User: The target is a carboxypeptidase-like regulatory domain-containing protein from Parasphingorhabdus sp., possibly just one domain of it, and the binder is a 63-residue minibinder.

Target: MNEPDLLIKGQVVGEDGHGIGQALVTVEGSVNFPEIAMITDDAGNFSVRLPLGDCTLQASAPDKRHGSLKICPRSGASFRIIVR

Starting design: SDEELLEVARIARELAKTASSPRDFAARLRNLGYNIFKIRREGDLYVVYFEFRGRRRRMEVPA

In silico complex, binder last:
């Protein structure tokens, strides 16, 4: 039952470019995608293993700013989600 | 200590009973001060990834 997952790294930032710590990041995708939540570190970084396929990352900052980013995971990719 | 880890597990199991999603569960554990960095739902379980005393740990609790 081995399905290849790709390690995805990302950062949640504000419009000023600063990383947002303690943000919640979730993934919306097809039925193949896991129900998962990540919490960013002090610099706004997070990581997750996702299957191949399109998905949307949703980010919520502790101050209630929101952002989303549609991605297609690929090897070596990193992503930045802007919350506003 | 081992007693502190057992208490974290006990608290997580209690919170999981009323959590509506991994997002909700993560938010509640974070609000209690636990250093959670990932929660994944796998069937009838939440798999919780947290940091305790500088070390990454993993536990599973009924969802």
């Amino acid at each position: 039952m081995n399905e290849p997952d790709l390690l995805i790294k990302g950062q949640v930032v504000g419009e000023d470019g600063h990383g947002i710590g303690q943000a919640l990041v979730t993934v919306e995708g097809s039925v193949n995608f896991p129900e998962i939540a990540m919490i960013t570190d002090d610099a706004g970084n997070f990581s997750v293993r996702l299957p191949l396929g399109d998905c949307t990352l949703q980010a919520s900052a502790p101050d209630k700013r929101h952002g989303s980013l549609k991605i297609c995971p690929r090897s070596g990719a990193s992503f930045r989600i802007i919350v506003r | 200590s081992d007693e502190e880890l057992l208490e974290v597990a006990r608290i997580a199991r209690e919170l999981a009973k009323t959590a509506s999603s991994p997002r909700d569960f993560a938010a509640r554990l974070r609000n209690l001060g636990y250093n959670i960095f990932k929660i994944r739902r796998e069937g009838d379980l939440y798999v919780v990834y947290f940091e305790f005393r500088g070390r990454r740990r993993r536990m599973e609790v009924p969802a």

How does this design sit on the target?

Expert: The structures and binding effects described here are computed predictions, not experimental measurements. The binder's first strand runs alongside a target strand, with binder Phe37, Ile39 and Arg41 making backbone hydrogen bonds to target Ile39, Ala37 and Glu35, respectively. Binder Ile36, Lys38 and Arg40 add contacts along this seam, while the second helix rests on the target through Pro22, Arg23, Ala26 and Arg30. Both chains have an Ile36 and an Ile39, but edits always refer to the binder. Each trial starts from the best design so far, called the baseline.

User: What does R23K/L45E do?

Expert: Binder Arg23 touches target Thr26 and hydrogen-bonds to target Ser60, while Leu45, in the binder's second strand, has no steady target contact. Predicted affinity is higher, and the pair enters the baseline. Lys23 gives up the hydrogen bond but lies against target Leu24 as well as Thr26, and Glu45 stays out of contact. Lysine's hydrocarbon stem may suit that patch, though neither edit can be credited alone.

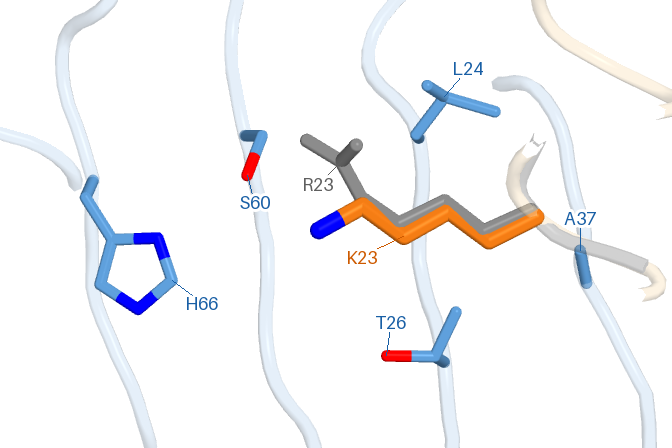
R23K near target Leu24, Thr26 and Ser60, with the old side chain gray, the new one orange and target residues blue. Only one of the repeated predictions is pictured each time, with dashes for its possible hydrogen bonds; the text follows the consensus of the predictions, so the two can differ.

User: What about K23E/I36V?

Expert: Binder Lys23 meets target Leu24 and Thr26, and the binder's loop residue Ile36 meets target Ile39. By the model, this variant is much less likely to bind, and it cannot be placed on the target with confidence. Reversing the charge, shrinking the loop side chain, or both could be responsible.

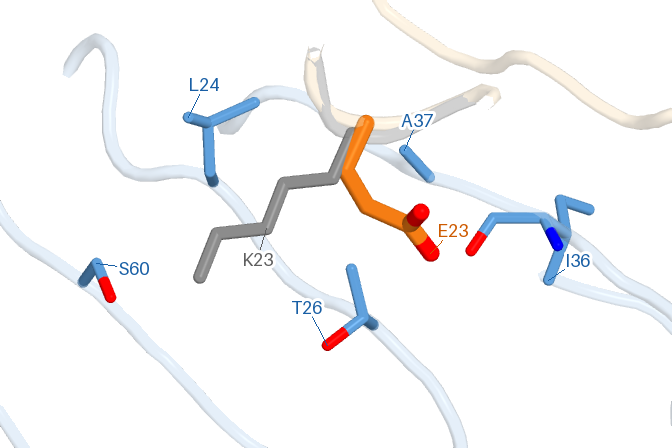
K23E laid onto the earlier design's pose, near target Leu24, Thr26 and Ser60.

User: And I39L, in the first strand?

Expert: Binder Ile39 pairs its backbone with target Ala37. With leucine, predicted binding is weaker. The pairing survives, but binder Pro22 loses touch with target Ile36. Isoleucine branches next to the backbone and favors strands, so its particular shape may support this edge better.

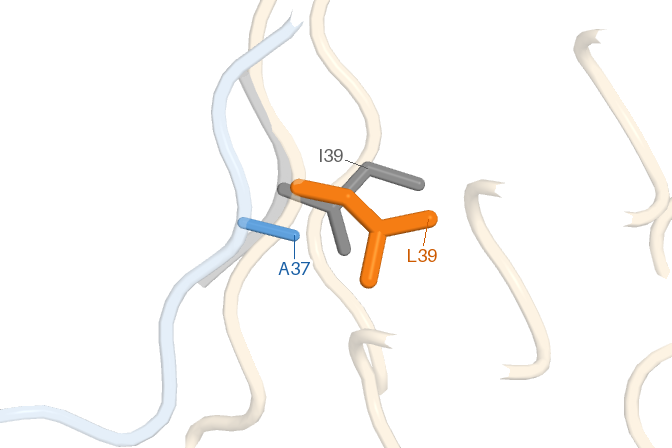
I39L beside target Ala37.

User: How does I36F fare?

Expert: Binder Ile36 leans on target Ile39 from the loop before the first strand. Predicted affinity is lower with phenylalanine. The ring keeps that contact, and binder Arg30 gains a hydrogen bond to the backbone of target Ser60, so the contacts do not explain the decline.

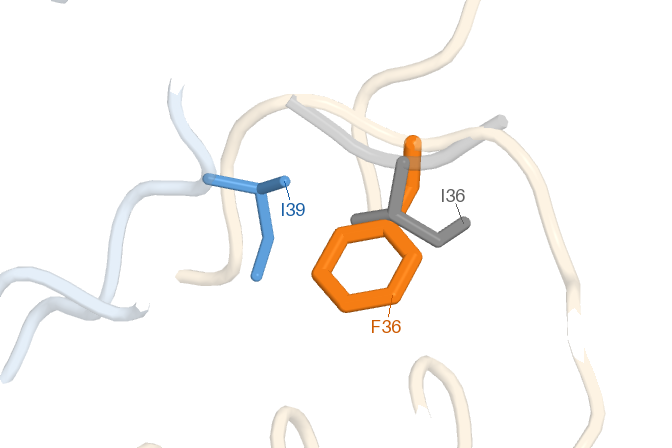
I36F beside target Ile39.

User: What happens with L6Y?

Expert: Leu6 sits in the binder's first helix, with no lasting target contact. Predicted binding is stronger, so L6Y is carried forward. Tyr6 makes no steady contact either, and binder Lys23 loses its contact with target Leu24. An effect on the binder's own fold is possible, but the interface offers no clear explanation.

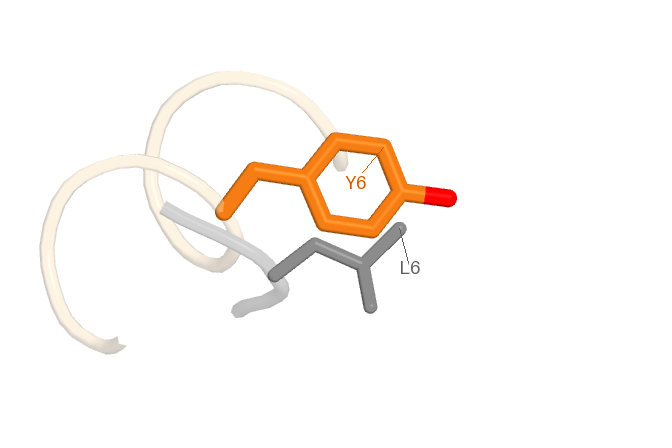
L6Y, with no target residue close enough to be drawn.

User: And N31D?

Expert: Asn31, in the binder's second helix, has no steady partner on the target. Predicted affinity is much higher, and N31D joins the baseline. Asp31 also lacks a target partner, so the effect is probably indirect. Its negative charge might help position neighboring binder Arg30, although the contacts do not show this.

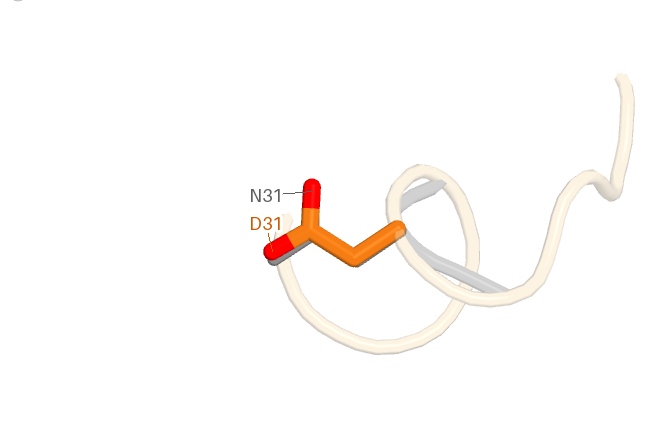
N31D, with no target residue near enough to appear.

User: What does R40Y do to the first strand?

Expert: In the baseline, binder Arg40 lies against target Ile36. Tyrosine makes predicted binding far weaker. It still touches that isoleucine, and binder Lys23 regains target Leu24, so lost contacts are not the explanation. A rigid, neutral ring may be a poor substitute for a flexible, positive chain near target Glu35.

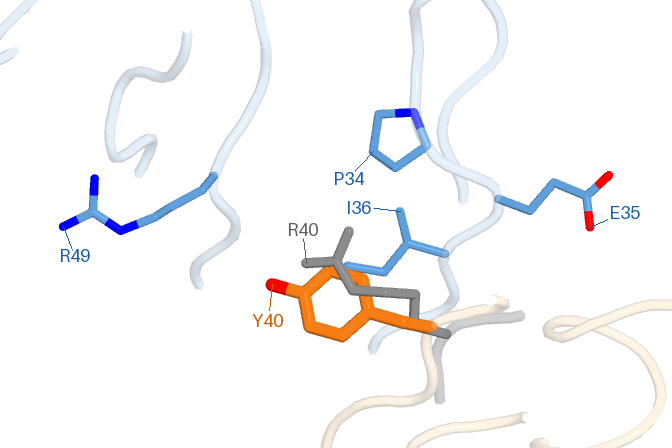
R40Y with target Pro34, Glu35, Ile36 and Arg49.

User: And R40K at the same position?

Expert: This again replaces the arginine resting on target Ile36. Predicted affinity is about the same, and the baseline keeps Arg40. Lysine preserves the contact, which suggests that a long, positive side chain is enough here, without arginine's particular head group.

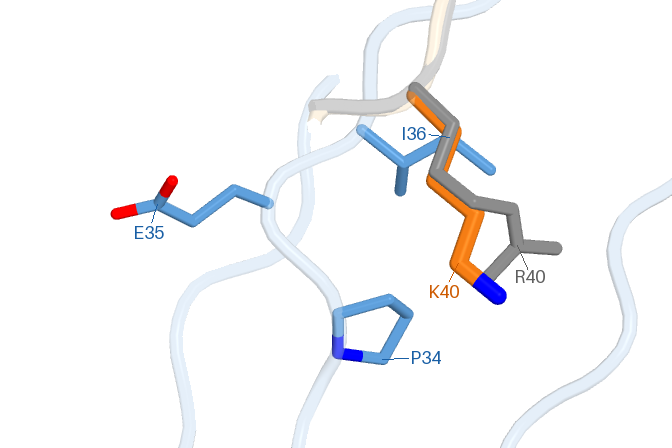
R40K with target Pro34, Glu35 and Ile36.

User: What does I39L do on the present baseline?

Expert: Binder Ile39 still bonds to target Ala37 through its backbone. This time predicted affinity is much lower. Leucine keeps the pairing and binder Lys23 picks up target Leu24, but binder Ala26 loses target Ile39, and binder Arg41 no longer nestles against target Glu35. The altered shape seems to disturb how both helix and strand are seated.

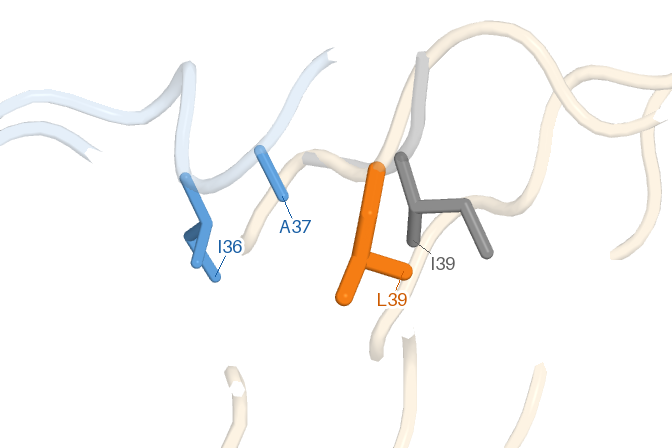
I39L with target Ile36 and Ala37.

User: How about K23R/I39F?

Expert: Binder Lys23 touches target Thr26, and binder Ile39 pairs with target Ala37. The model rates this variant far less likely to bind and finds no reliable arrangement for the complex. Since the starting design accommodates Arg23, the bulky phenylalanine is the likelier cause, but the trial does not separate them.

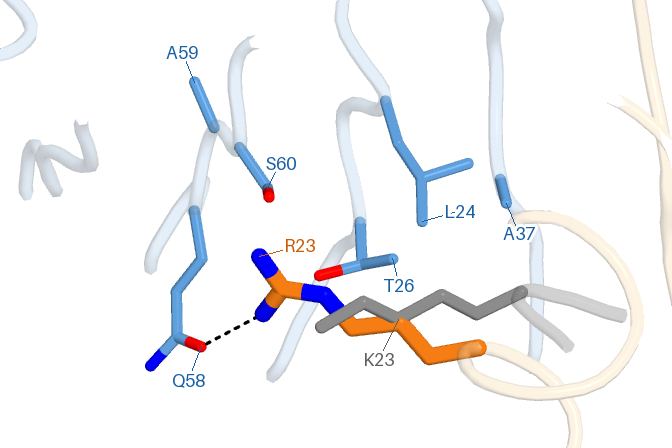
K23R with target Leu24, Thr26, Gln58 and Ser60.

User: What about I39V?

Expert: This trims a carbon from the isoleucine paired with target Ala37. Predicted binding comes out weaker, although the backbone pairing remains. Valine also favors strands, so that preference alone seems insufficient. The position probably needs isoleucine's size as well as its branching.

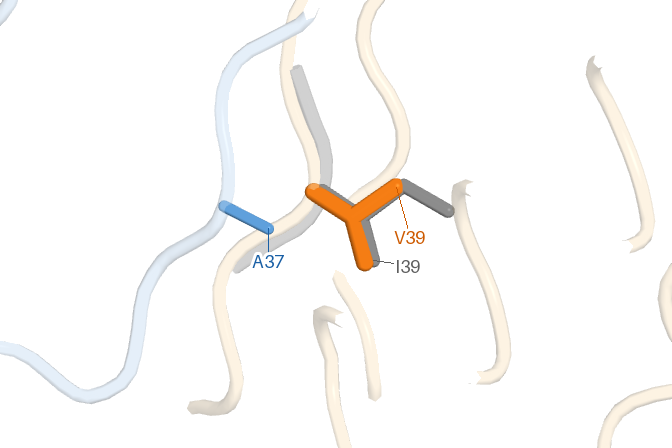
I39V beside target Ala37.

User: What does R30H do in the second helix?

Expert: Binder Arg30 hydrogen-bonds to the backbone of target Gln22 and spreads across target Gln22, Leu24 and Ile39. With histidine, the design is much less likely to bind, by the model, and its placement becomes uncertain. Histidine is probably too short to cover the hydrophobic patch and still reach that backbone.

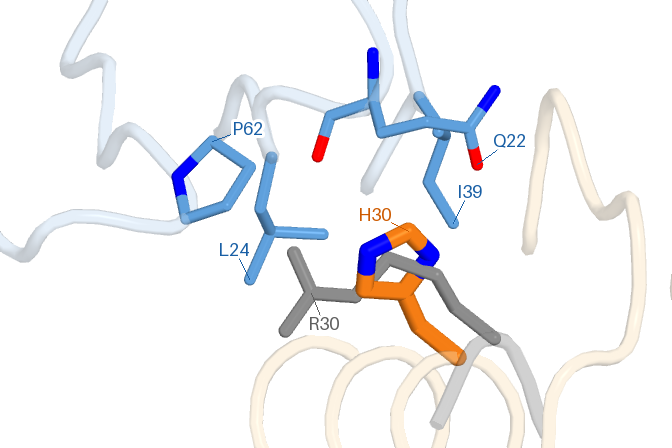
R30H with target Gln22, Leu24, Ile39 and Pro62.

User: And R41Y?

Expert: Binder Arg41 rests against target Glu35 and pairs with its backbone. Predicted binding is far weaker, with no dependable bound structure. Tyrosine could in principle make the same backbone bond, so the loss points to the side chain, perhaps to arginine's reach and positive charge beside the glutamate.

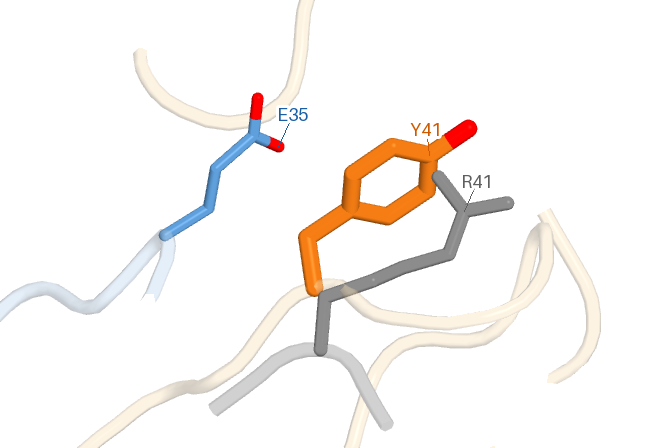
R41Y beside target Glu35.

User: What comes of S21L?

Expert: Binder Ser21 lies in the loop just before the second helix and has no steady target contact. By the model, the leucine variant is far less likely to bind, and no trustworthy complex emerges. Serine in such a spot often caps a helix, so leucine may unsettle the turn carrying binder Pro22 and Lys23. That is an inference from general chemistry.

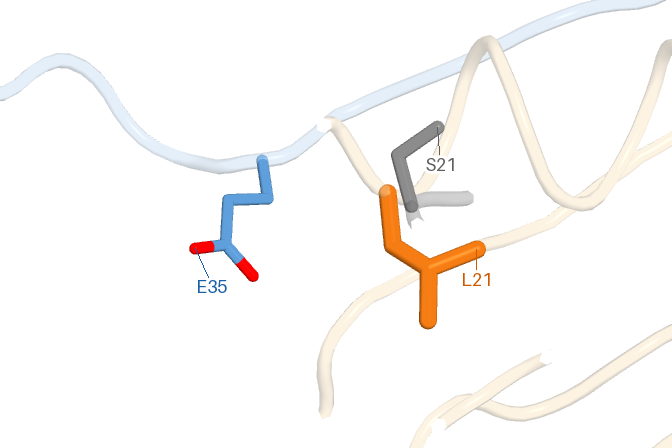
S21L near target Glu35.

User: How does A26L/I39V turn out?

Expert: Binder Ala26 touches target Ile39 from the second helix, and binder Ile39 pairs with target Ala37. Predicted affinity is much lower. Leu26 reaches target Ala37, Met38 and Ile39, and Val39 keeps the pairing, but the surroundings shift. Binder Arg30 trades its bond to the backbone of target Gln22 for one to the side chain. Binder Lys38 leaves target Ile36 and bonds to the backbone of target Ser47, binder Ile36 loses target Ile39, and binder Lys23 gains target Leu24. I39V alone costs less, so leucine probably adds harm by wedging into a tight space.

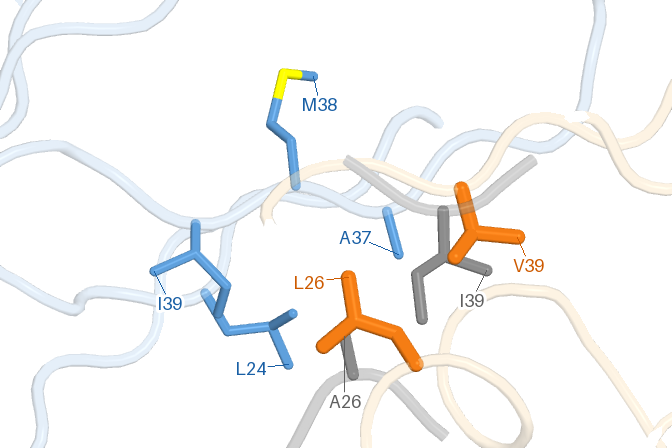
A26L/I39V with target Leu24, Ala37, Met38 and Ile39.

User: What about K23S/A26S?

Expert: Binder Lys23 and Ala26 touch target Thr26 and Ile39, respectively. The serines make predicted binding much weaker, leaving the binder's position unresolved. Short, polar side chains may suit this largely hydrophobic surface poorly, but each edit's share is unknown.

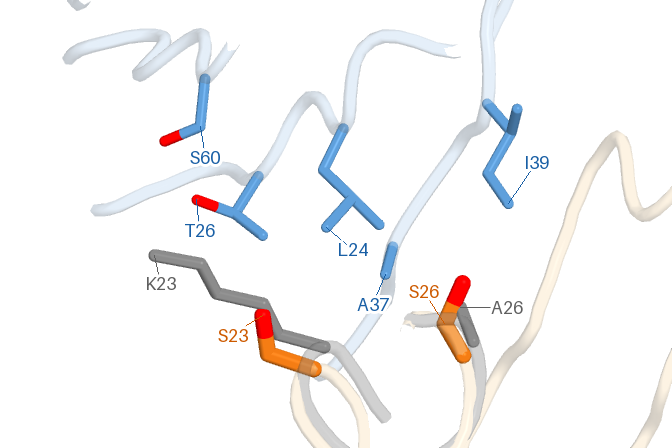
K23S/A26S laid onto the earlier design's pose, near target Leu24, Thr26 and Ile39.

User: And R40H?

Expert: Binder Arg40 has target Ile36 as its partner. Predicted affinity is lower with histidine, even though that contact persists and binder Lys23 gains target Leu24. Histidine is shorter and mostly neutral, which fits the idea that length and positive charge matter here.

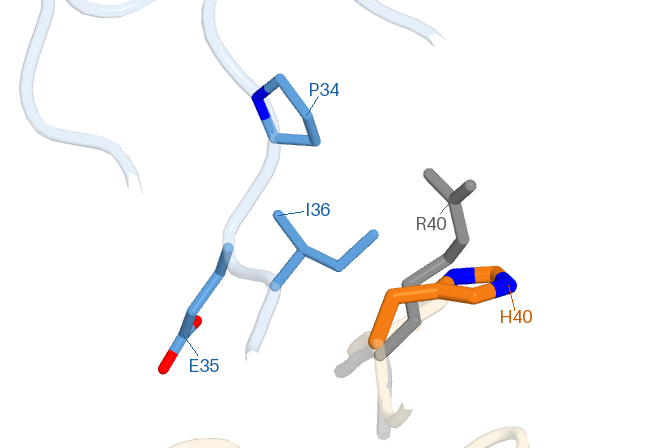
R40H with target Pro34, Glu35 and Ile36.

User: What does R40I/R41Q do?

Expert: Binder Arg40 meets target Ile36, while binder Arg41 both leans on and pairs with target Glu35. Together the edits give far weaker predicted binding. Ile40 retains its contact, but Gln41 keeps only the backbone bond. Binder Ala26 also loses target Ile39, while binder Lys23 gains target Leu24. Removing both positive charges near the glutamate is a plausible cause, though neither edit is isolated.

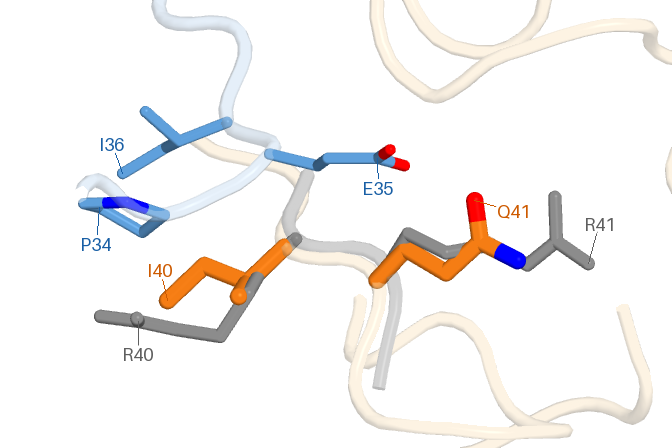
R40I/R41Q with target Pro34, Glu35 and Ile36.

User: Which design is best overall?

Expert: It is the one carrying L6Y/R23K/N31D/L45E. Its predicted affinity is much higher than the starting design's, and its interface is modelled with confidence.

Final design: SDEELYEVARIARELAKTASSPKDFAARLRDLGYNIFKIRREGDEYVVYFEFRGRRRRMEVPA

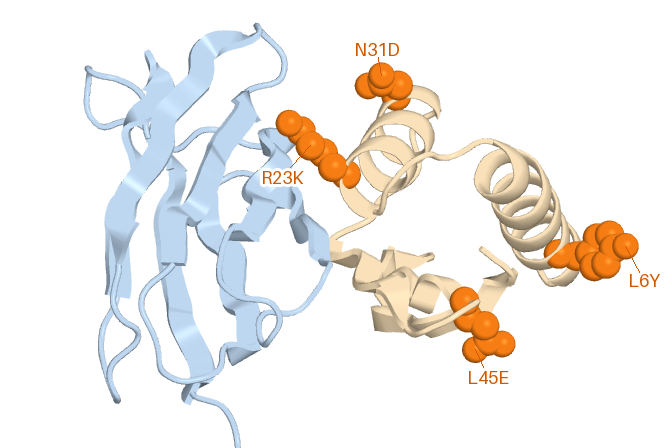
The whole final complex, with the target pale blue, the binder pale orange and the side chains that differ from the start as orange spheres.

User: So what does this target want from a binder?

Expert: The predictions favor a strand that pairs with target Glu35, Ala37 and Ile39, backed by a closely seated helix. On the binder's strand, they prefer isoleucine at 39, arginine or lysine at 40, and arginine at 41, with isoleucine at 36 in the preceding loop. On the helix, they favor a small alanine at 26 and a far-reaching arginine at 30, with Pro22 against target Glu35 and Ile36 and a long, positive side chain at 23 over target Thr26.

Away from direct contact, they favor binder Ser21, Tyr6 and especially Asp31, while Glu45 is supported only together with Lys23. They argue against reshaping binder position 39, crowding 26, shortening 30, or putting neutral side chains at 40 and 41, even when the change appears to add contacts.